The target was an archaeal protein containing a cyclophilin TM1367-like domain, and the binder was a nanobody (VHH).

Target sequence: MTKKISILVNDFEIEATLLEDKCPQTCAKIWESLPLKGKAKIYKEEIYFDIPIEIEPENAIPNTEQGDISYWPEGPAFCIFFGDSQPVSPVNTFGKIEEGIEKLQQVEQGDKVTVRKSPSGQEL

Starting nanobody: QLQLVESGGGLVQAGGSMRLSCAASGSISGKIMGWHRQAPGKQRELVAAILGENIYYDDSVKGRFTISRDNTKNTVYLQMNSLKVEDTAVYYCARWPGGGRNNRYWGQGTQVTVSS

This is the structural model for those sequences.
Amino acid sequence: MTKKISILVNDFEIEATLLEDKCPQTCAKIWESLPLKGKAKIYKEEIYFDIPIEIEPENAIPNTEQGDISYWPEGPAFCIFFGDSQPVSPVNTFGKIEEGIEKLQQVEQGDKVTVRKSPSGQEL
Amino acid sequence: QLQLVESGGGLVQAGGSMRLSCAASGSISGKIMGWHRQAPGKQRELVAAILGENIYYDDSVKGRFTISRDNTKNTVYLQMNSLKVEDTAVYYCARWPGGGRNNRYWGQGTQVTVSS
């Protein structure tokens, strides 16, 4: 089963899939810490908020793509990339947004963000 | 410069309780605050951290330790219950700088000694 998270901002919700094959420890630590709540900080086409969770760099990469969900060790922060912006230092990219990336353009500084586990899309 | 001053450490019997305080010389509002500890011969390790409603505990202290903060007094607390000899360490208050920097501001540390 692939783990999924929901990101709630204001009146909309988007879903992301955890990339457990790339960042198993980051995924595990974030998953066990959910729900996480914060106030959005905006940096170009990136939304982030600080989280009090310390995770070592894990297959950290200096480049991100639209839809990437990353943990930034230097924050430490939960980061959501929705354009061409790049992190200032390598990040553990541990999730990917499947759809709704364009909704992130409406997020403003200080907006409340809640990250939570998604219900399973399929019952088995 | 931000200064962090720990207090409340000392000697306690195993099974006992102790409350640590960390007074900051400046605002801690909106900043990650935490407690680390360093036992003899070991590396400093994160024990607990808090930012708003988000709280982290190391597995070794879950259910026994409680971190809290009072932003109006710029103070962070660590309530330690059911203390074990393995909890013996110097406890350091820390503030993360924010703004994407990982250098922490550290206090001087306070010794906690748990006797059997």

The site centered on target P52, flanked by acidic D50 and E54, with L36, K37 and the loop from P73 to P76 nearby. Numbering is sequential along each chain and follows no antibody scheme. Nothing was measured in a lab: structures were predicted, and effects were judged by a computed score. Each design was made from the template, the best sequence so far.

The first design was A49H+G98H. Binder A49 in CDR2 had rested against target P52, while G98 in CDR3 had grazed target D50. Predicted affinity fell sharply. No reliable binding pose emerged, perhaps because histidine was too bulky for one or both positions.

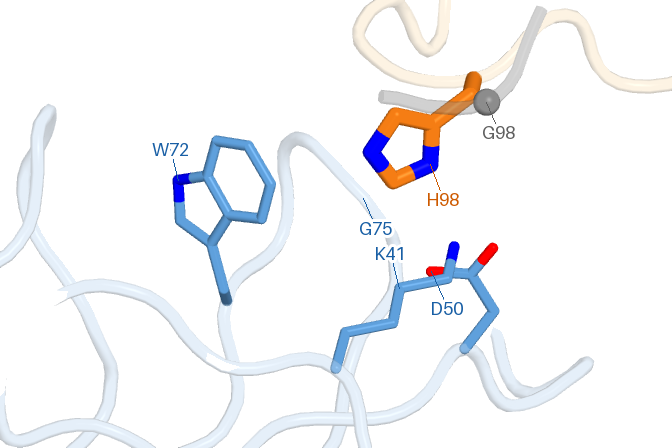
G98H is shown with the old residue in gray, the new side chain in orange, and target K41, D50, W72 and G75 in blue. Only one of the repeated predictions is pictured each time, with dashes for its possible hydrogen bonds; the text follows the consensus of the predictions, so the two can differ.

L51Y+G100Y replaced a CDR2 leucine lying against target D50 and P52, and a CDR3 glycine skimming target W72, E74 and G75. Predicted binding was far weaker. The nanobody could not be placed with confidence, and either new ring may have crowded the interface.

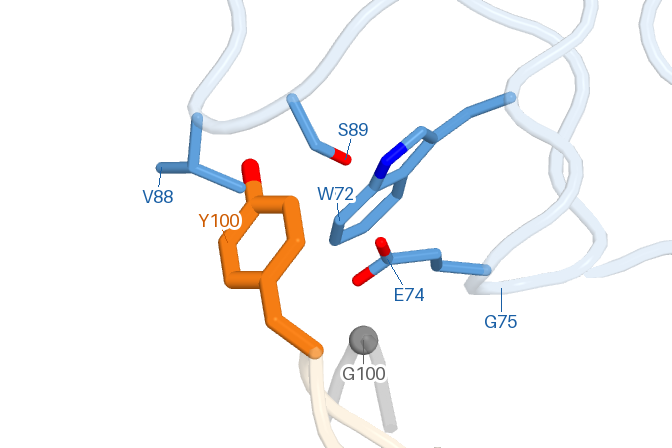
G100Y is overlaid on the template's pose beside target W72, E74 and G75.

N54D+Y56M changed two CDR2 residues. N54 had contacted target L36 and P52 and hydrogen-bonded to the K37 backbone, whereas Y56 had only brushed target K29 and P52. The pair was computed to be very unfavorable. The pose became uncertain, possibly because aspartate lacks the hydrogen-bond donor of asparagine's amide.

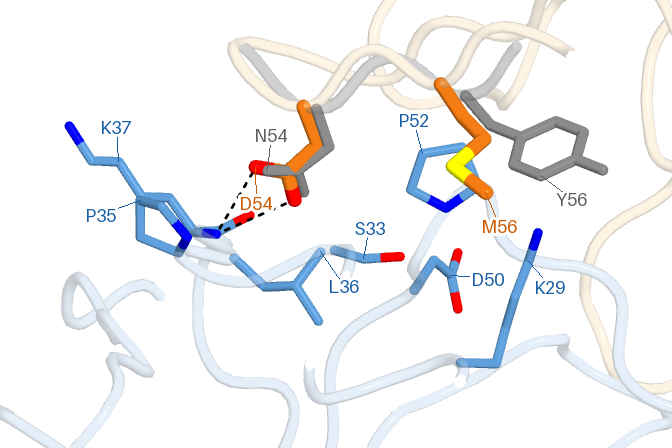
N54D+Y56M is shown with target K29, L36, K37 and P52.

In K31S+N102Y, the CDR1 lysine had no stable partner, while N102 in CDR3 had leaned on target E74 and shared a backbone hydrogen bond with it. Predicted affinity was essentially unchanged, and the template was kept. Neither new residue held a contact, suggesting that the link from N102 was dispensable.

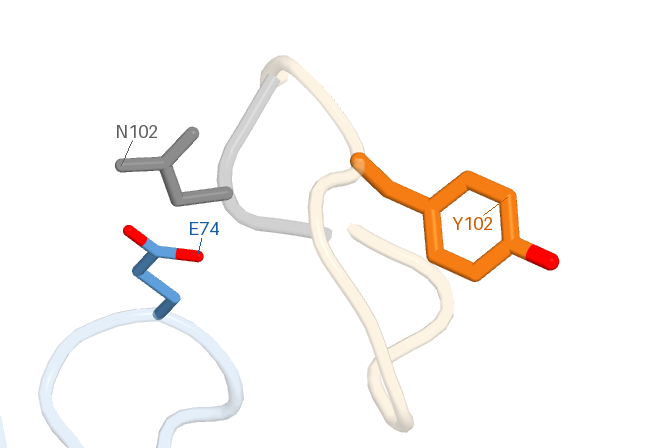
N102Y is shown with target E74.

L51F+G98D altered the leucine against target D50 and P52 and the glycine at the edge of D50. It was expected to hurt badly. No dependable pose was found. The rigid ring may have fitted poorly, or target D50 may have repelled the added acid.

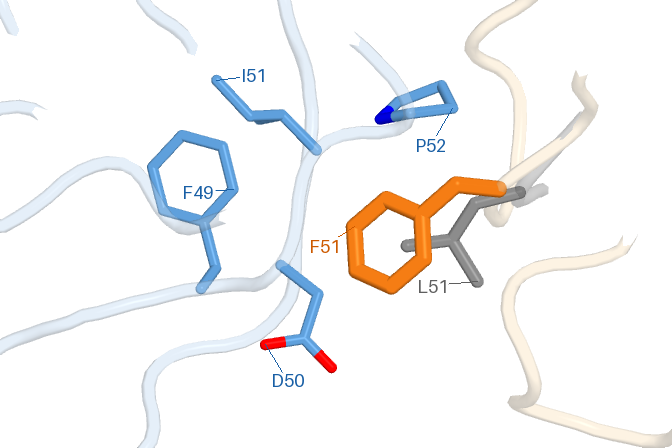
L51F is overlaid on the template's pose beside target F49, D50, I51 and P52.

N54G alone removed the side chain that had met target L36, P52 and the K37 backbone. Predicted affinity dropped steeply. The binding mode was left unresolved, suggesting that the asparagine anchored CDR2, although glycine may also have loosened the loop.

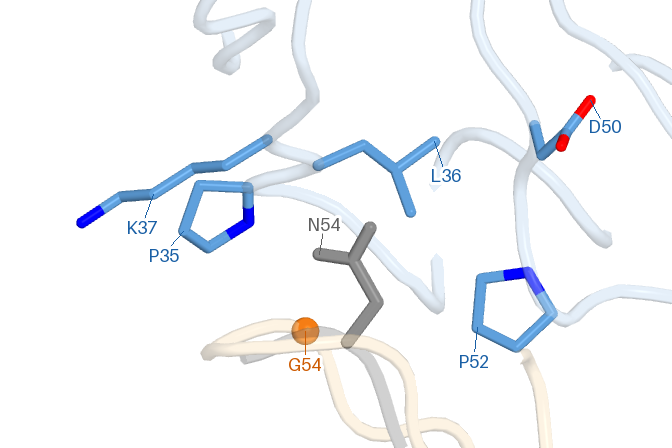
N54G is shown with target L36, K37 and P52.

Next came L51F+G100E, at the leucine covering target D50 and P52 and the glycine lightly touching target W72, E74 and G75. This design was far inferior by the score. Its placement was unreliable, with ring bulk and repulsion from target E74 both plausible causes.

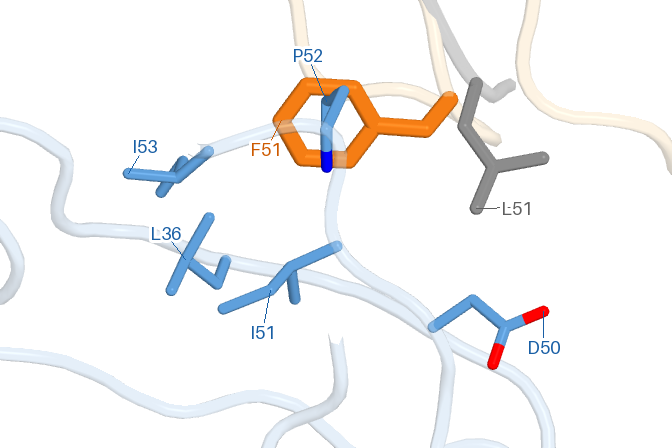
L51F is laid onto the template's pose near target L36, D50 and P52.

G52D+N102Y combined a mutation at a CDR2 glycine that had no lasting contact with one at the asparagine bonded to target E74. The computed effect was neutral, so neither was carried forward. D52 found no partner, and Y102 lay against E74 without the backbone bond, which again seemed expendable.

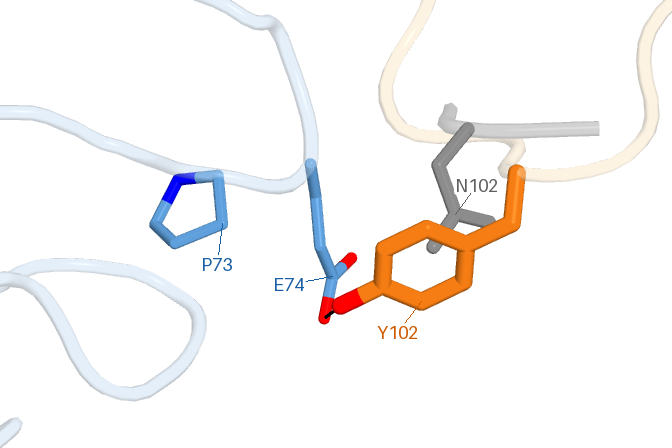
N102Y is shown with target P73 and E74.

N54Y+N102K replaced the asparagines that had hydrogen-bonded to the backbones of target K37 and E74, respectively. Predicted binding weakened greatly. No convincing pose remained. The earlier designs made loss of N54 the likelier cause, though the lysine was not tested alone.

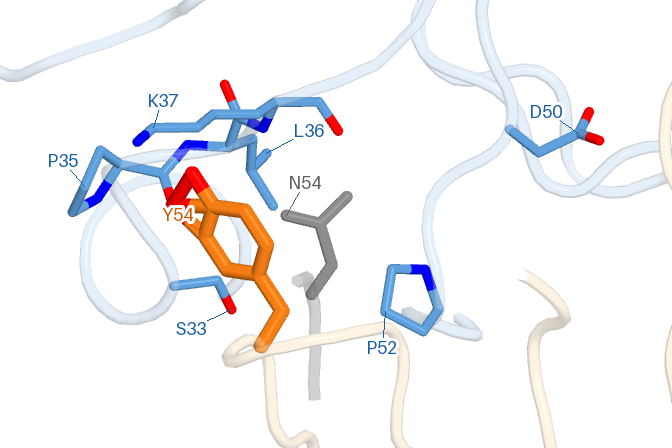
N54Y is shown with target P35, L36, K37 and P52.

In L51V+R104Y, the leucine had sat on target D50 and P52, and R104 in CDR3 had formed a salt bridge with target E54. The combination was computed to be strongly unfavorable. The complex was poorly defined. Valine has less reach and tyrosine has no positive charge, so either could have been responsible.

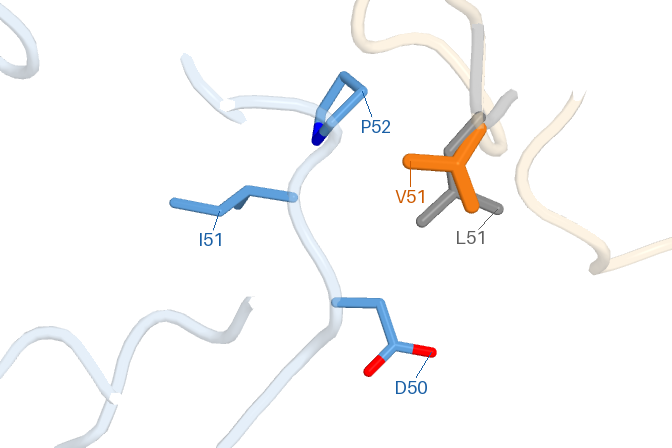
L51V is shown with target D50, I51 and P52.

L51V+N54D changed two neighbors of target P52, which had also reached target D50 and K37, respectively. Predicted affinity fell far below the template's. There was no trustworthy pose, consistent with a disturbed fit of CDR2 around the proline.

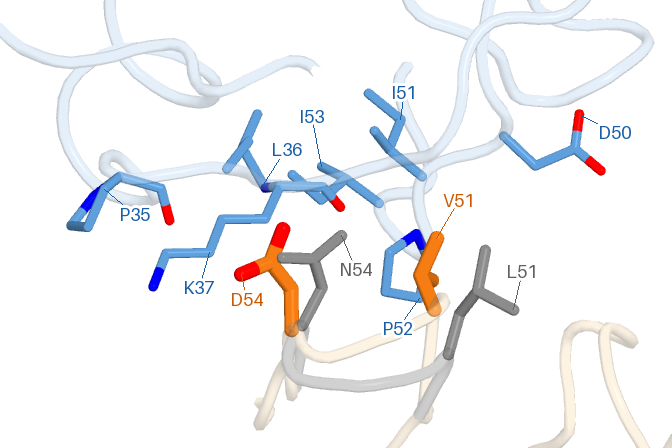
L51V+N54D is overlaid on the template's pose with target L36, K37, D50 and P52.

L51R alone put a positive side chain where leucine had contacted target D50 and P52. It was expected to hurt severely. The nanobody had no settled position despite the chance to pair with D50, implying that leucine's nonpolar fit mattered more than complementary charge.

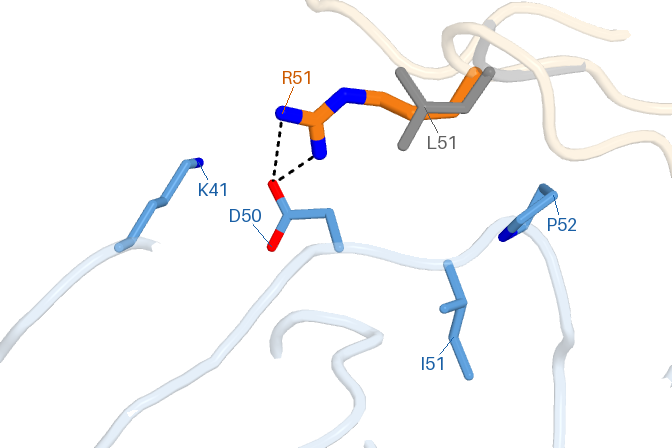
L51R is shown with target K41, D50 and P52.

Y56N exchanged the ring that had brushed target K29 and P52 for a small amide. Predicted affinity rose sharply, and this design became the template. N56 hydrogen-bonded to the target's P52 backbone and nestled against I53. The shorter side chain probably brought a donor to backbone that the tyrosine hydroxyl could not engage.

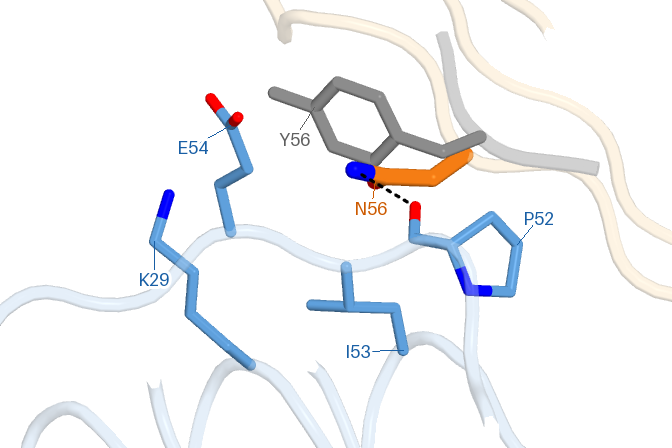
Y56N is shown with target K29, P52, I53 and E54.

N102Y+R104K was made on this template, where N102 only grazed target E74 and R104 still paired with target E54. Predicted binding was stronger, and both mutations were kept. K104 preserved the salt bridge, while Y102 had no persistent contact. These contacts did not explain the gain, and neither mutation could be credited alone.

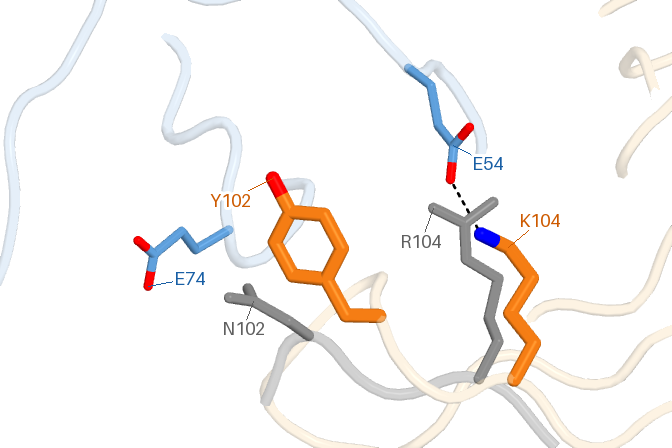
N102Y+R104K is shown with target E54 and E74.

I55E+P97E placed acids at a CDR2 position in slight contact with target P52 and a CDR3 position with no regular partner. The design was superior by the score and became the template. E55 still only skimmed P52, and E97 gained no contact, leaving the reason unclear.

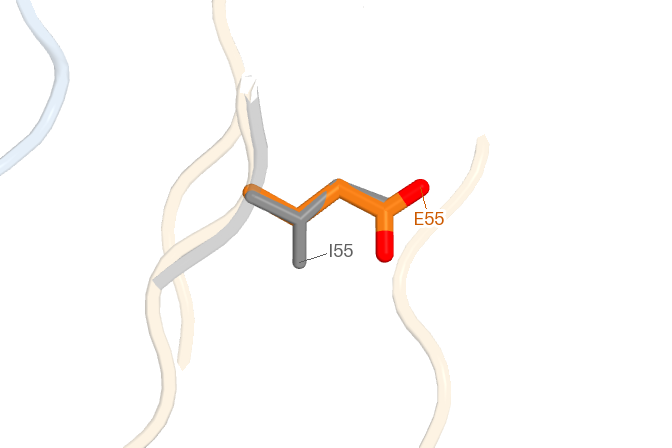
I55E is shown with no target residue near enough to draw.

In I32F+G99F, the CDR1 isoleucine had bridged target P52 and P76, and the CDR3 glycine had brushed target E74, G75 and P76. Predicted affinity fell steeply, so the template stood. F32 still met both prolines and F99 lightly touched target W72 and E74, but a hydrogen bond that binder N56 had by then formed with target K29 was lost. The added bulk may have shifted the nanobody.

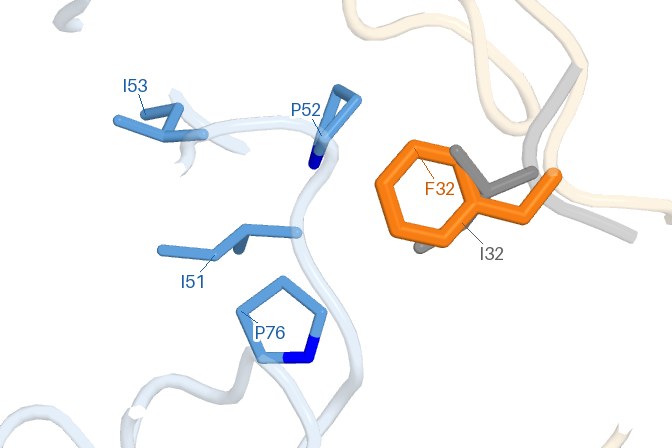
I32F is shown with target I51, P52, I53 and P76.

The best design was I55E+Y56N+P97E+N102Y+R104K, with a confidently modelled interface and far stronger predicted binding than the start.

Final nanobody: QLQLVESGGGLVQAGGSMRLSCAASGSISGKIMGWHRQAPGKQRELVAAILGENENYDDSVKGRFTISRDNTKNTVYLQMNSLKVEDTAVYYCARWEGGGRYNKYWGQGTQVTVSS

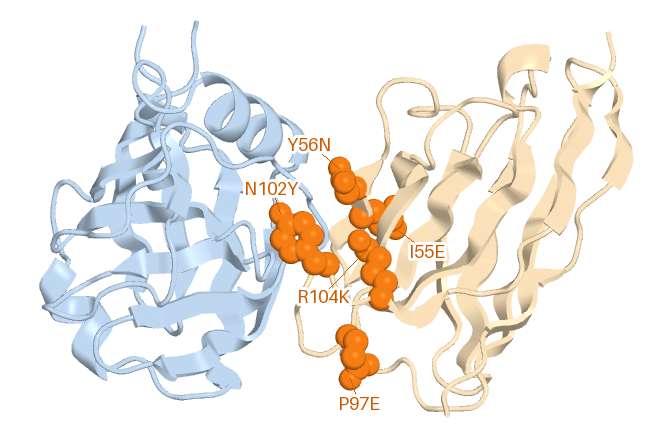
The final complex is shown with the target in pale blue, the binder in pale orange and the mutated side chains as orange spheres.

Overall, the predictions favored surrounding target P52 with aliphatic side chains at binder I32, A49 and L51, together with small amides at N54 and N56 that hydrogen-bonded to the target's backbone. Y56N was the only mutation computed to help on its own. The target's acids appeared to suit positive partners: in the final model, binder K104 paired with E54, R101 with E56, and K62 with E32. Binder L46 and W96 also met target E54, G100 and R101 bonded to the backbone of the target's E74 loop, and binder E53 paired with target K37, though most of these roles were not tested directly.

The predictions disfavored every design that replaced binder L51 or N54, and every one that put a ring or an acid at G98, G99 or G100, although those glycines were never mutated alone. They tolerated tyrosine at binder position 102, and otherwise favored compact side chains around the proline, asparagine at 56 and a retained positive charge at 104.